User: The target is dTMP kinase from Glutamicibacter, or possibly one domain of it, and the binder is a nanobody.

Target sequence: MTQHNQSALTAPTASTSTHGCLVLLGMDGAGKSTAATALTEQLRAAGYAAVPRANPAGRRWLERYLEGRRSLLPVRWQDAIETSIRALNAVFTWLLAGFFPGWVVSDRHLFCQLALRRVRGLADGPWLEAAARGVLGSARVVVLDVDPFVALARVRARGEDEETLSYLMASRLEYLRLAKAYGWPVIDAGAEPTLVLERLRELMGT

Starting nanobody: QVQLQESGGGLVQAGGSLRLSCAASGSTIGNLVAGWYRQAPGKQREFVAISYYDISMYAGSVKGRFTISRDNAKNTVYLQMNSLEPEDTAVYYCNVLKGYSQYWGQGTQVTVSA

This is the structural model for those sequences.
């Protein structure tokens, strides 16, 4: 009783943190980009320096570059290109976090490619998970989770069709598996936006 | 590349059971994402069940009544449907994800009479 009460009454992490890196993961439609933008704005309003980062796979760029013929590339080459693009972005975010005197809020990370490989039935490869851990550094990771049908509605508003439902549901399951494996907190992103941001700020110590 | 063949549909009275099968060829389904969808006349295709590794997920309307499973030795995905209701009447489609593509079967008709 006494030790339990002491822990609850004297939470040692009540101090504010002035800098760090937060990585947002989760399925498409979970609200990662919206949360990253809103959180960055809220941190700035509270007096913190803050900058958002993205980690796209480059699929739409590649589709346009190949004039709609991306699907003609062997799956292995498409994955290699995505992995390279995400790795470069993750390295840049990692370097920025080392120098920036405020918060770096990253929308996605190299771990997203690991999740995609697993959902697509591709081998993890010998290096991807280790590389993802390496470029993560000391960043804090949060998984945003939402009802897959809510996520689907958000994705469909952007013009995607029914065939993304299976990817969304499997992607959700894989991010929850990663969160369990790595001890990453999971936040209900279907909650009111102000509550989502409040929970993120609590995890950051801001 | 992946070809899917559904079977096991038919006519059944309310409260009855059916087991649908989805035999895959052209590739092993292993731990690939596999699922079942259904489409009633005049309705949009809707999610029924999905299997991913040792995890399964179900639409709320079928949870507790339907069970998705797979037999990797037979390269087949199953949907065990118990306590069937007339509202379950639809064409049931098997779906598998591999690489950057989704693969669909031709569908099997399930009709549940009152």
């Amino acid at each position: 009783m006494t030790q339990h009460n002491q822990s609850a009454l004297t939470a040692p992490t009540a101090s504010t943190s002035t800098h760090g890196c937060l990585v947002l993961l989760g399925m498409d439609g979970a609200g990662k980009s919206t949360a990253a933008t809103a959180l960055t704005e809220q941190l700035r309003a509270a007096g913190y320096a803050a900058v958002p980062r993205a980690n796209p796979a480059g699929r739409r760029w590649l589709e346009r570059y190949l004039e709609g013929r991306r699907s003609l590339l062997p799956v292995r080459w498409q994955d290699a290109i995505e992995t390279s693009i995400r790795a470069l972005n993750a390295v840049f975010t990692w370097l920025l976090a080392g120098f920036f005197p405020g918060w770096v809020v990253s929308d996605r990370h190299l771990f997203c490619q690991l999740a995609l490989r697993r959902v697509r039935g591709l081998a993890d490869g010998p290096w991807l998970e280790a590389a993802a851990r390496g470029v993560l550094g000391s960043a804090r990771v949060v998984v945003l989770d939402v009802d897959p049908f809510v996520a689907l509605a958000r994705v469909r508003a952007r013009g995607e069709d029914e065939e993304t439902l299976s990817y969304l549901m499997a992607s959700r399951l894989e991010y929850l598996r990663l969160a369990k494996a790595y001890g990453w907190p999971v936040i209900d992103a279907g909650a009111e936006p102000t509550l989502v941001l409040e929970r993120l700020r609590e995890l950051m110590g801001t | 590349q992946v070809q899917l063949q559904e079977s096991g549909g038919g006519l059944v009275q309310a409260g009855g059971s059916l087991r649908l099968s989805c035999a895959a060829s052209g590739s092993t389904i292993g731990n690939l994402v596999a699922g079942w969808y259904r489409q009633a006349p005049g309705k949009q295709r809707e999610f029924v069940a999905i299997s991913y590794y040792d995890i399964s997920m179900y639409a709320g309307s079928v949870k507790g009544r339907f069970t998705i499973s797979r037999d990797n030795a037979k390269n087949t995905v199953y949907l065990q449907m118990n306590s069937l209701e007339p509202e379950d009447t639809a064409v049931y489609y098997c779906n598998v994800l591999k690489g950057y593509s989704q693969y669909w079967g031709q569908g099997t008709q399930v009709t549940v009479s009152a």

Where does the nanobody sit?

Advisor: It covers a mostly helical site spanning the target's Arg70 to Glu82, Arg118 to Gly121, Pro148, Phe149 and Thr164 to Arg177. Numbering is sequential along each chain, with no antibody scheme. All structures and outcomes here are computer predictions, not measurements.

User: What happens in the opening round, with p.Val33Asp and p.Lys98Gly in the nanobody?

Advisor: The predicted effect is strongly negative. Val33 in CDR1 rests on the target's Ala170, and Lys98 in CDR3 grazes the target's Arg120, but the variant cannot be placed reliably. Burying a charge or loosening the loop could each be responsible. The starting design remains the current lead.

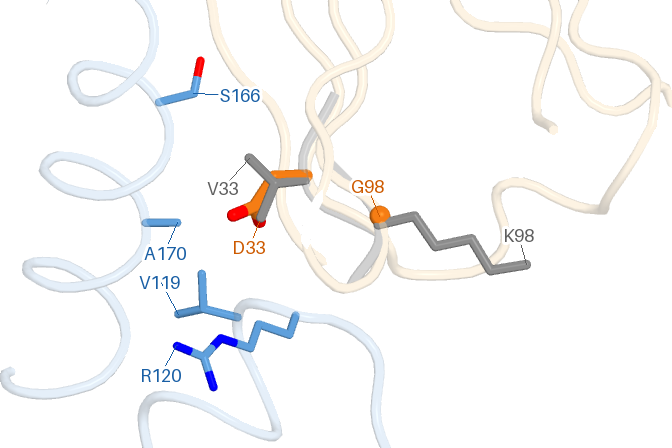
p.Val33Asp and p.Lys98Gly are laid onto the earlier pose near target Val119, Arg120, Ser166 and Ala170, with old side chains gray, new ones orange and target residues blue. In every panel, a dashed line is a polar contact in that particular model; only those that persist from model to model count as bonds in the text.

User: What about p.Asn95Ser with p.Tyr100Leu, both in CDR3?

Advisor: The pair ranks about level and is not kept. Position 95 loses its hydrogen bond to the target's Ser166. Tyr100 lies against the target's Val75, Gln78, Glu82 and Arg120, hydrogen bonding to the last two and the Asp79 backbone. Leucine keeps only the packing on Val75 and Arg120, so those bonds seem dispensable.

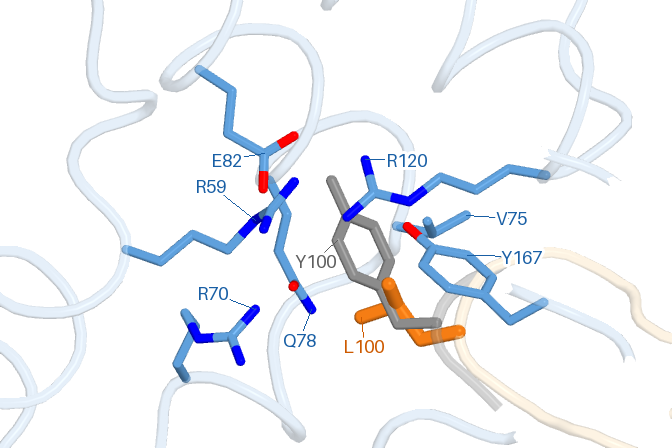
p.Tyr100Leu is shown with target Val75, Gln78, Glu82 and Arg120.

User: And p.Lys98Arg with p.Tyr100Arg?

Advisor: These are predicted to weaken binding. Arg98 only brushes the target, while Arg100 trades tyrosine's contacts for a salt bridge to the target's Glu163 and packing on its Tyr167. The pose shifts, and the binder's framework Tyr37 loses its hydrogen bonds to the target's Ser166, perhaps costing more than the bridge returns.

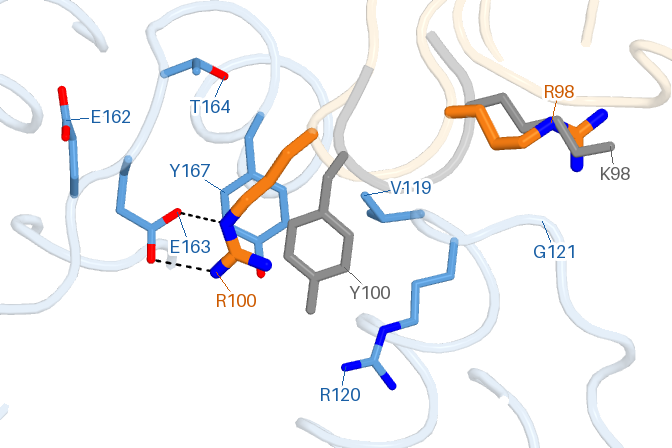
p.Tyr100Arg and p.Lys98Arg appear near target Arg120, Glu163 and Tyr167, with the old binder laid onto the new pose.

User: How do p.Ile50Leu and p.Tyr100Ile fare?

Advisor: The predicted effect is neutral, so the lead stays. In CDR2, Ile50 touches the target's Ser166 and Met169, whereas leucine touches only Ser166. Ile100 settles against the target's Ser71 and Gln78. Again, a sizeable hydrophobic residue appears able to replace the tyrosine.

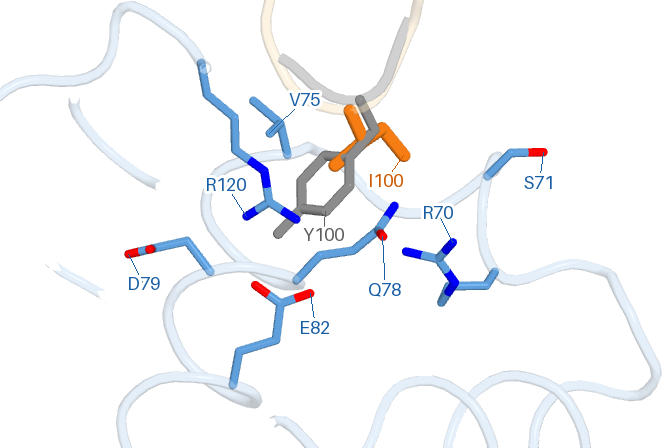
p.Tyr100Ile is shown with target Ser71, Val75, Gln78 and Arg120.

User: What does p.Ser101Lys do?

Advisor: It ranks higher and becomes the current lead. Neither residue at this CDR3 position holds a steady target contact. Elsewhere, the binder's Val33 reaches the target's Ser166 and its Tyr52 bonds to the target's Arg118 backbone, while contacts with the target's Val119 and Arg177 are lost. Any benefit is presumably indirect.

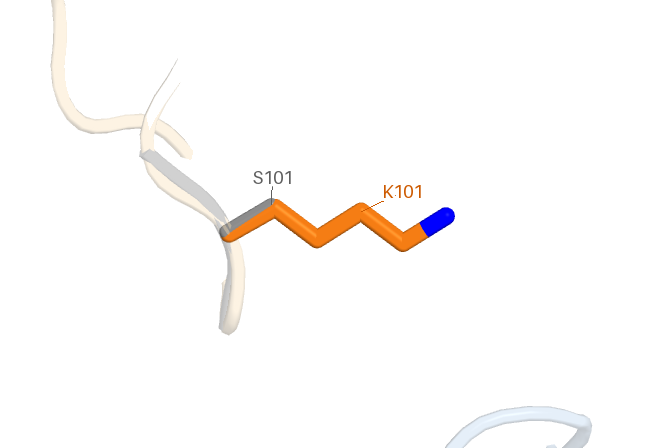
p.Ser101Lys is shown, with no target residue close enough to draw.

User: And p.Tyr53Phe, in CDR2?

Advisor: Predicted binding is essentially unchanged, and the mutation is left behind. Tyrosine leans on the target's Arg177, while phenylalanine only skims its Glu174. The hydroxyl apparently adds little.

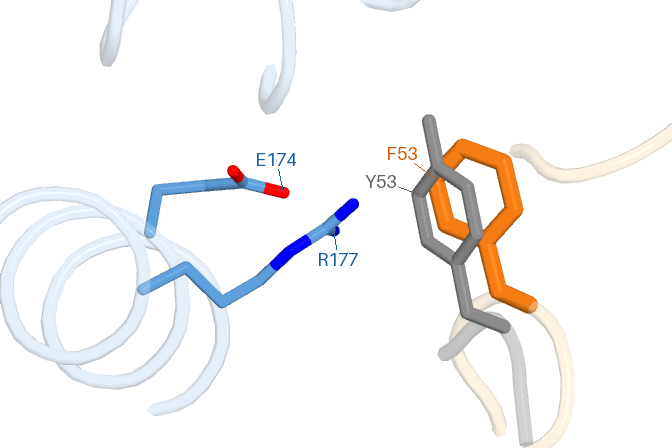
p.Tyr53Phe is shown with target Glu174 and Arg177.

User: What if p.Tyr52Met comes with p.Tyr53Leu?

Advisor: That round ranks lower. The binder's Tyr52 hydrogen bonds to the target's Glu174 and Arg118 backbone. Methionine packs in the same area but makes neither bond and loses the target's Leu173. Leu53 still meets the target's Arg177, so the missing bonds are a plausible cause, though not an isolated one.

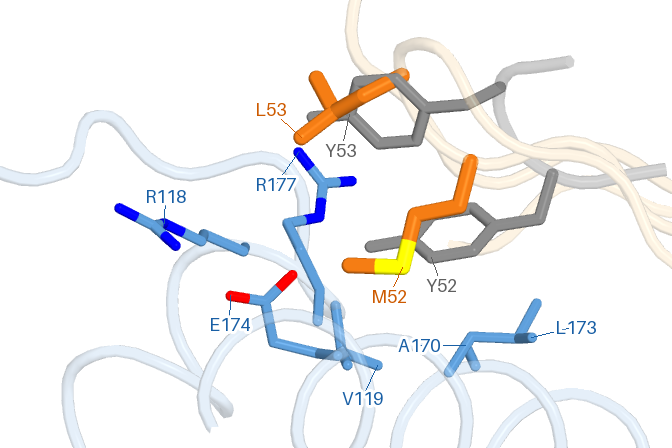
p.Tyr52Met and p.Tyr53Leu are shown with target Arg118, Leu173, Glu174 and Arg177.

User: How about p.Tyr52Trp with p.Tyr100Ser?

Advisor: Together they are predicted to diminish binding. Like methionine, Trp52 lies on the target's Arg118, Val119, Ala170 and Glu174 without either hydrogen bond. Little Ser100 scarcely reaches the target's Val75, Gln78 and Arg120. Either loss could matter.

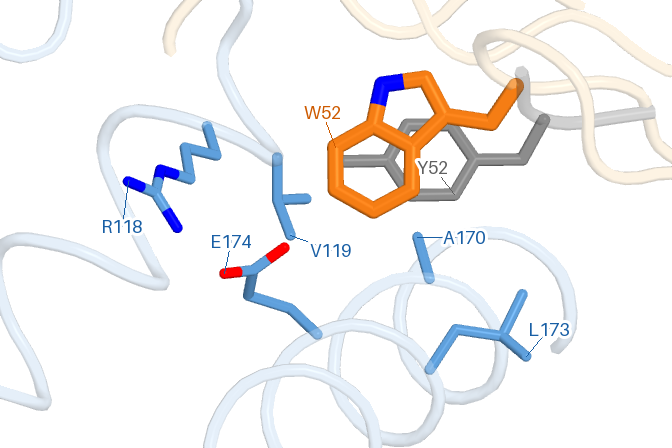
p.Tyr52Trp is shown with target Arg118, Val119, Ala170 and Glu174.

User: And p.Tyr100Gly alone?

Advisor: The predicted effect is negative. Glycine makes backbone hydrogen bonds to the target's Arg120 and Tyr167, but all of tyrosine's side-chain packing disappears. Alongside the leucine, isoleucine, serine and arginine rounds, this suggests that position 100 needs uncharged bulk.

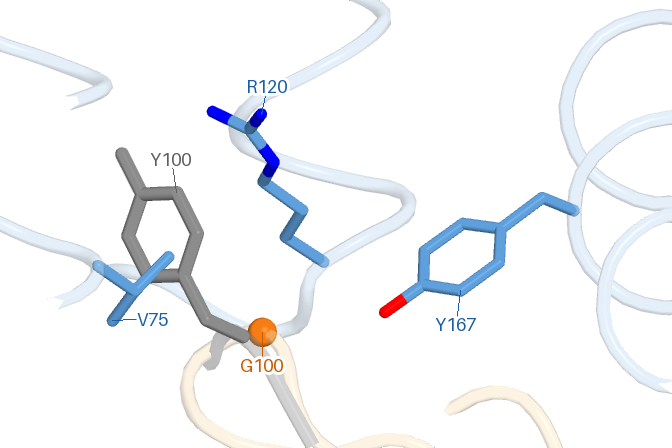
p.Tyr100Gly appears near target Val75, Arg120 and Tyr167, with the old binder laid onto the new pose.

User: What comes of p.Ile50Asn with p.Lys98Gln?

Advisor: The variant ranks far lower. Asn50 stays against the target's Met169 and forms a hydrogen bond to its Ser166, while the binder's Tyr37 loses one to that serine. Gln98, like lysine, hardly touches the target's Arg120. A polar group at 50 may compete with Tyr37, but the glutamine cannot be excluded.

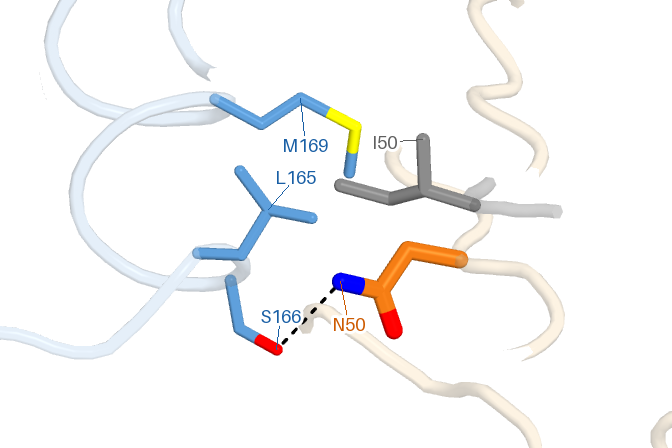
p.Ile50Asn is shown with target Leu165, Ser166 and Met169.

User: What about p.Leu97Ser?

Advisor: It is predicted to weaken binding greatly. Leu97 in CDR3 sits against the target's Tyr167, whereas serine merely grazes its Ser166. The binder's Tyr100 also stops packing on the target's Glu82. Serine seems to remove a loop anchor and offer nothing in exchange.

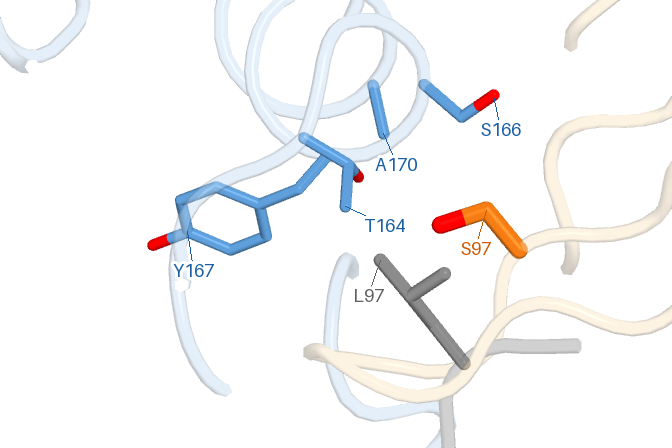
p.Leu97Ser is shown with target Thr164, Ser166, Tyr167 and Ala170.

User: And p.Tyr52His with p.Ile55Leu, both in CDR2?

Advisor: This pair is predicted to boost binding and joins Lys101 in the current lead. His52 gives up the bond to the target's Arg118 backbone but, unlike methionine or tryptophan, keeps the one to its Glu174. Position 55 extends from the target's Leu173 to Leu176 and Arg177, and the binder's Met57 gains the target's Arg172 and Leu173. Broader packing along this helix may help, though neither mutation can take sole credit.

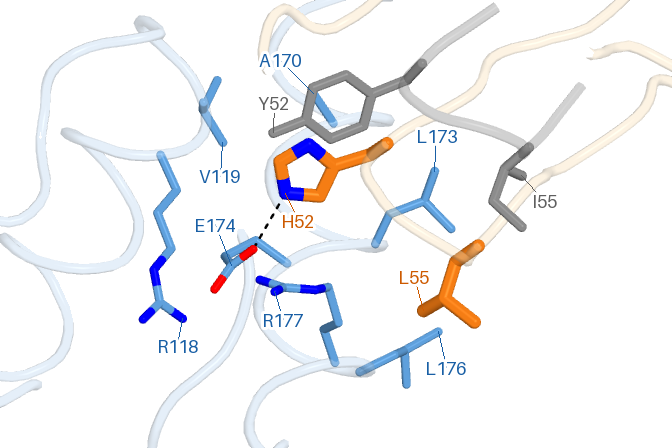
p.Tyr52His and p.Ile55Leu are shown with target Arg118, Leu173, Glu174, Leu176 and Arg177.

User: How does p.Tyr53Lys compare?

Advisor: It ranks lower than the new lead. Lysine exchanges packing on the target's Arg177 for a salt bridge with its Glu174, but comes close to its positively charged Arg118. The binder's His52 also slips off the target's Arg118 and Leu173. Repulsion and lost packing probably outweigh the bridge.

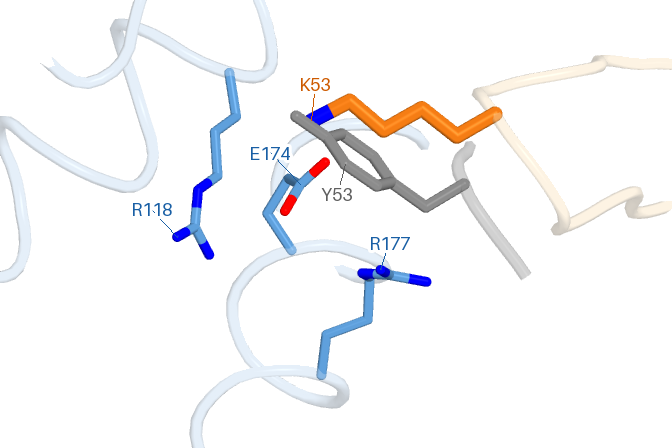
p.Tyr53Lys is shown with target Arg118, Glu174 and Arg177.

User: What do p.Leu97Asp and p.Gly99Ser do?

Advisor: Their predicted effect is about nil, and neither is carried forward. Asp97 abandons the target's Ser166 and Tyr167 for a salt bridge with its Arg120. Ser99 keeps glycine's backbone bond to that arginine, and the binder's Tyr100 adds another. These may offset the lost packing and other broken bonds, compensation that serine at 97 lacks.

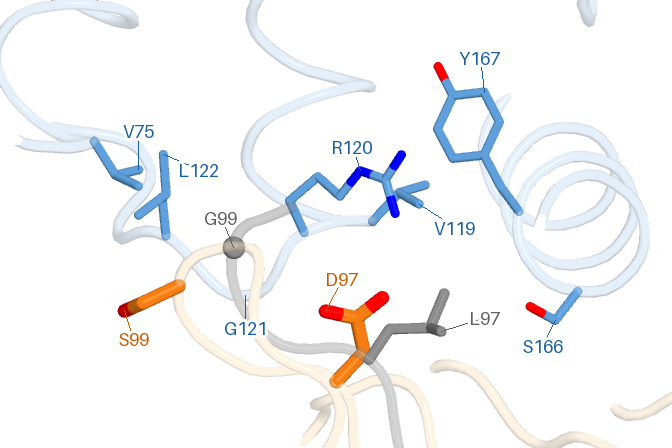
p.Leu97Asp and p.Gly99Ser are shown with target Arg120, Ser166 and Tyr167.

User: And p.Val33Ile?

Advisor: It ranks much the same, so valine stays. Isoleucine retains the target's Val119 and Ala170 and adds its Glu174, while other contacts come and go. There seems to be room for the extra carbon, but no reward.

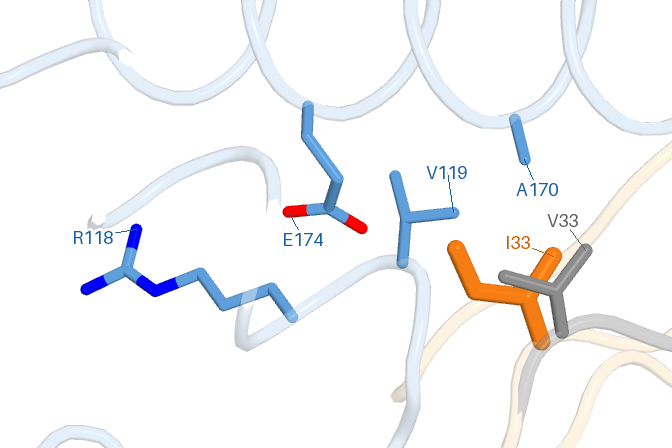
p.Val33Ile is shown with target Arg118, Val119, Ala170 and Glu174.

User: What about p.Leu32Ile with p.Ile50Tyr?

Advisor: They are predicted to diminish binding sharply. Position 32 in CDR1 touches the target's Gly121 either way. Tyr50 keeps the target's Met169, loses its Ala170 and, like asparagine, hydrogen bonds to its Ser166. Position 50 may prefer an aliphatic residue, although each substitution there comes with a second mutation.

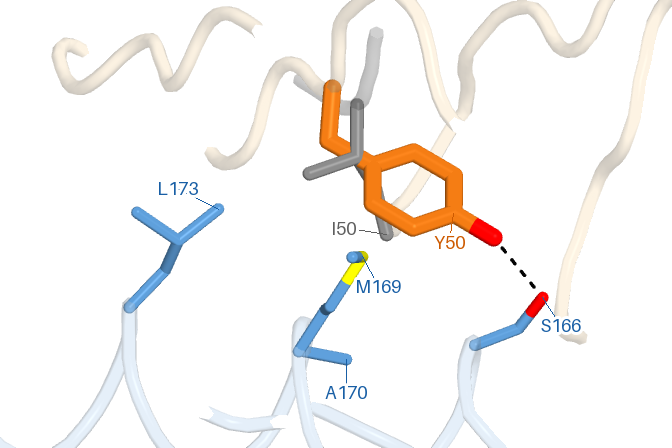
p.Ile50Tyr is shown with target Ser166, Met169, Ala170 and Leu173.

User: And p.Asp54Glu with p.Gln102Glu?

Advisor: The predicted effect is positive, and both enter the current lead. In CDR2, Glu54 preserves aspartate's salt bridge to the target's Arg177 and also packs against it, plausibly through its longer side chain. In CDR3, position 102 moves its hydrogen bond from the target's Ser166 to Thr164 and packs there too. Their contributions cannot be separated.

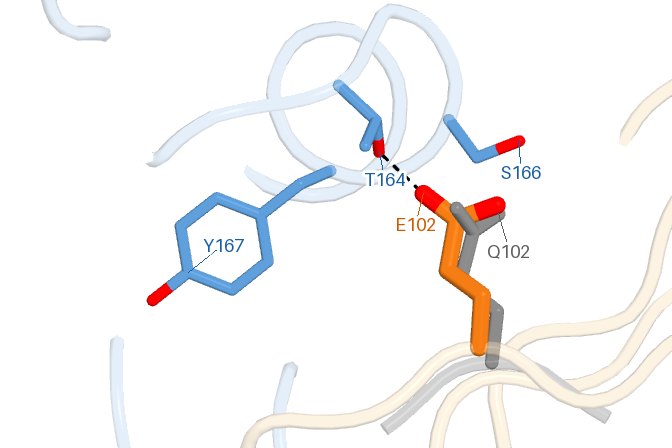
p.Gln102Glu is shown with target Thr164, Ser166 and Tyr167.

User: Which design comes out best overall?

Advisor: The one carrying p.Tyr52His, p.Asp54Glu, p.Ile55Leu, p.Ser101Lys and p.Gln102Glu. It ranks far higher than the start, with a confidently predicted interface.

Final sequence: QVQLQESGGGLVQAGGSLRLSCAASGSTIGNLVAGWYRQAPGKQREFVAISHYELSMYAGSVKGRFTISRDNAKNTVYLQMNSLEPEDTAVYYCNVLKGYKEYWGQGTQVTVSA

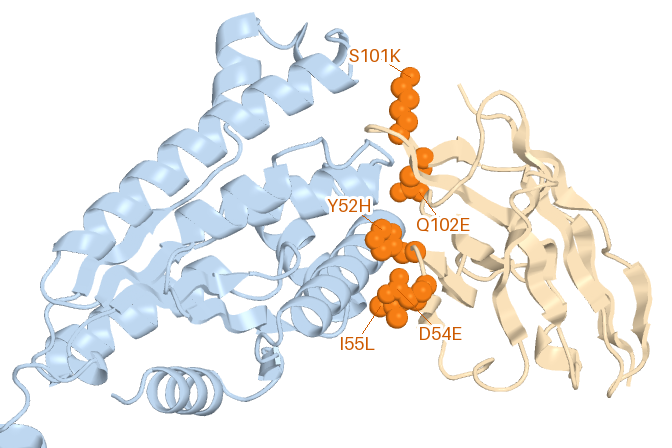
The final complex shows the target in pale blue, the binder in pale orange and side chains that differ from the start as orange spheres.

User: So what does this target want from a binder?

Advisor: The predictions favor hydrophobic packing along the target's Ser166 to Arg177 stretch, supported by well-placed polar bonds. On the binder, that means valine or isoleucine at 33, an aliphatic residue at 50, and Leu55 and Met57 against the target's Leu173. Position 52 does best when it bonds to the target's Glu174, and an aromatic residue suits 53. Glu54 meets the target's Arg177, while framework Tyr37 bonds to its Ser166.

In CDR3, they favor Leu97 on the target's Tyr167, though aspartate is tolerated alongside Ser99. They also favor a backbone bond from 99 to the target's Arg120, uncharged bulk at 100, Lys101, and Glu102 by the target's Thr164.

They disfavor serine at 97, glycine at 100 and lysine at 53. Paired mutations also caution against aspartate at 33, asparagine or tyrosine at 50, methionine or tryptophan at 52, serine or arginine at 100, and replacing Lys98. A new hydrogen bond or salt bridge is not enough if it disturbs the contacts around it.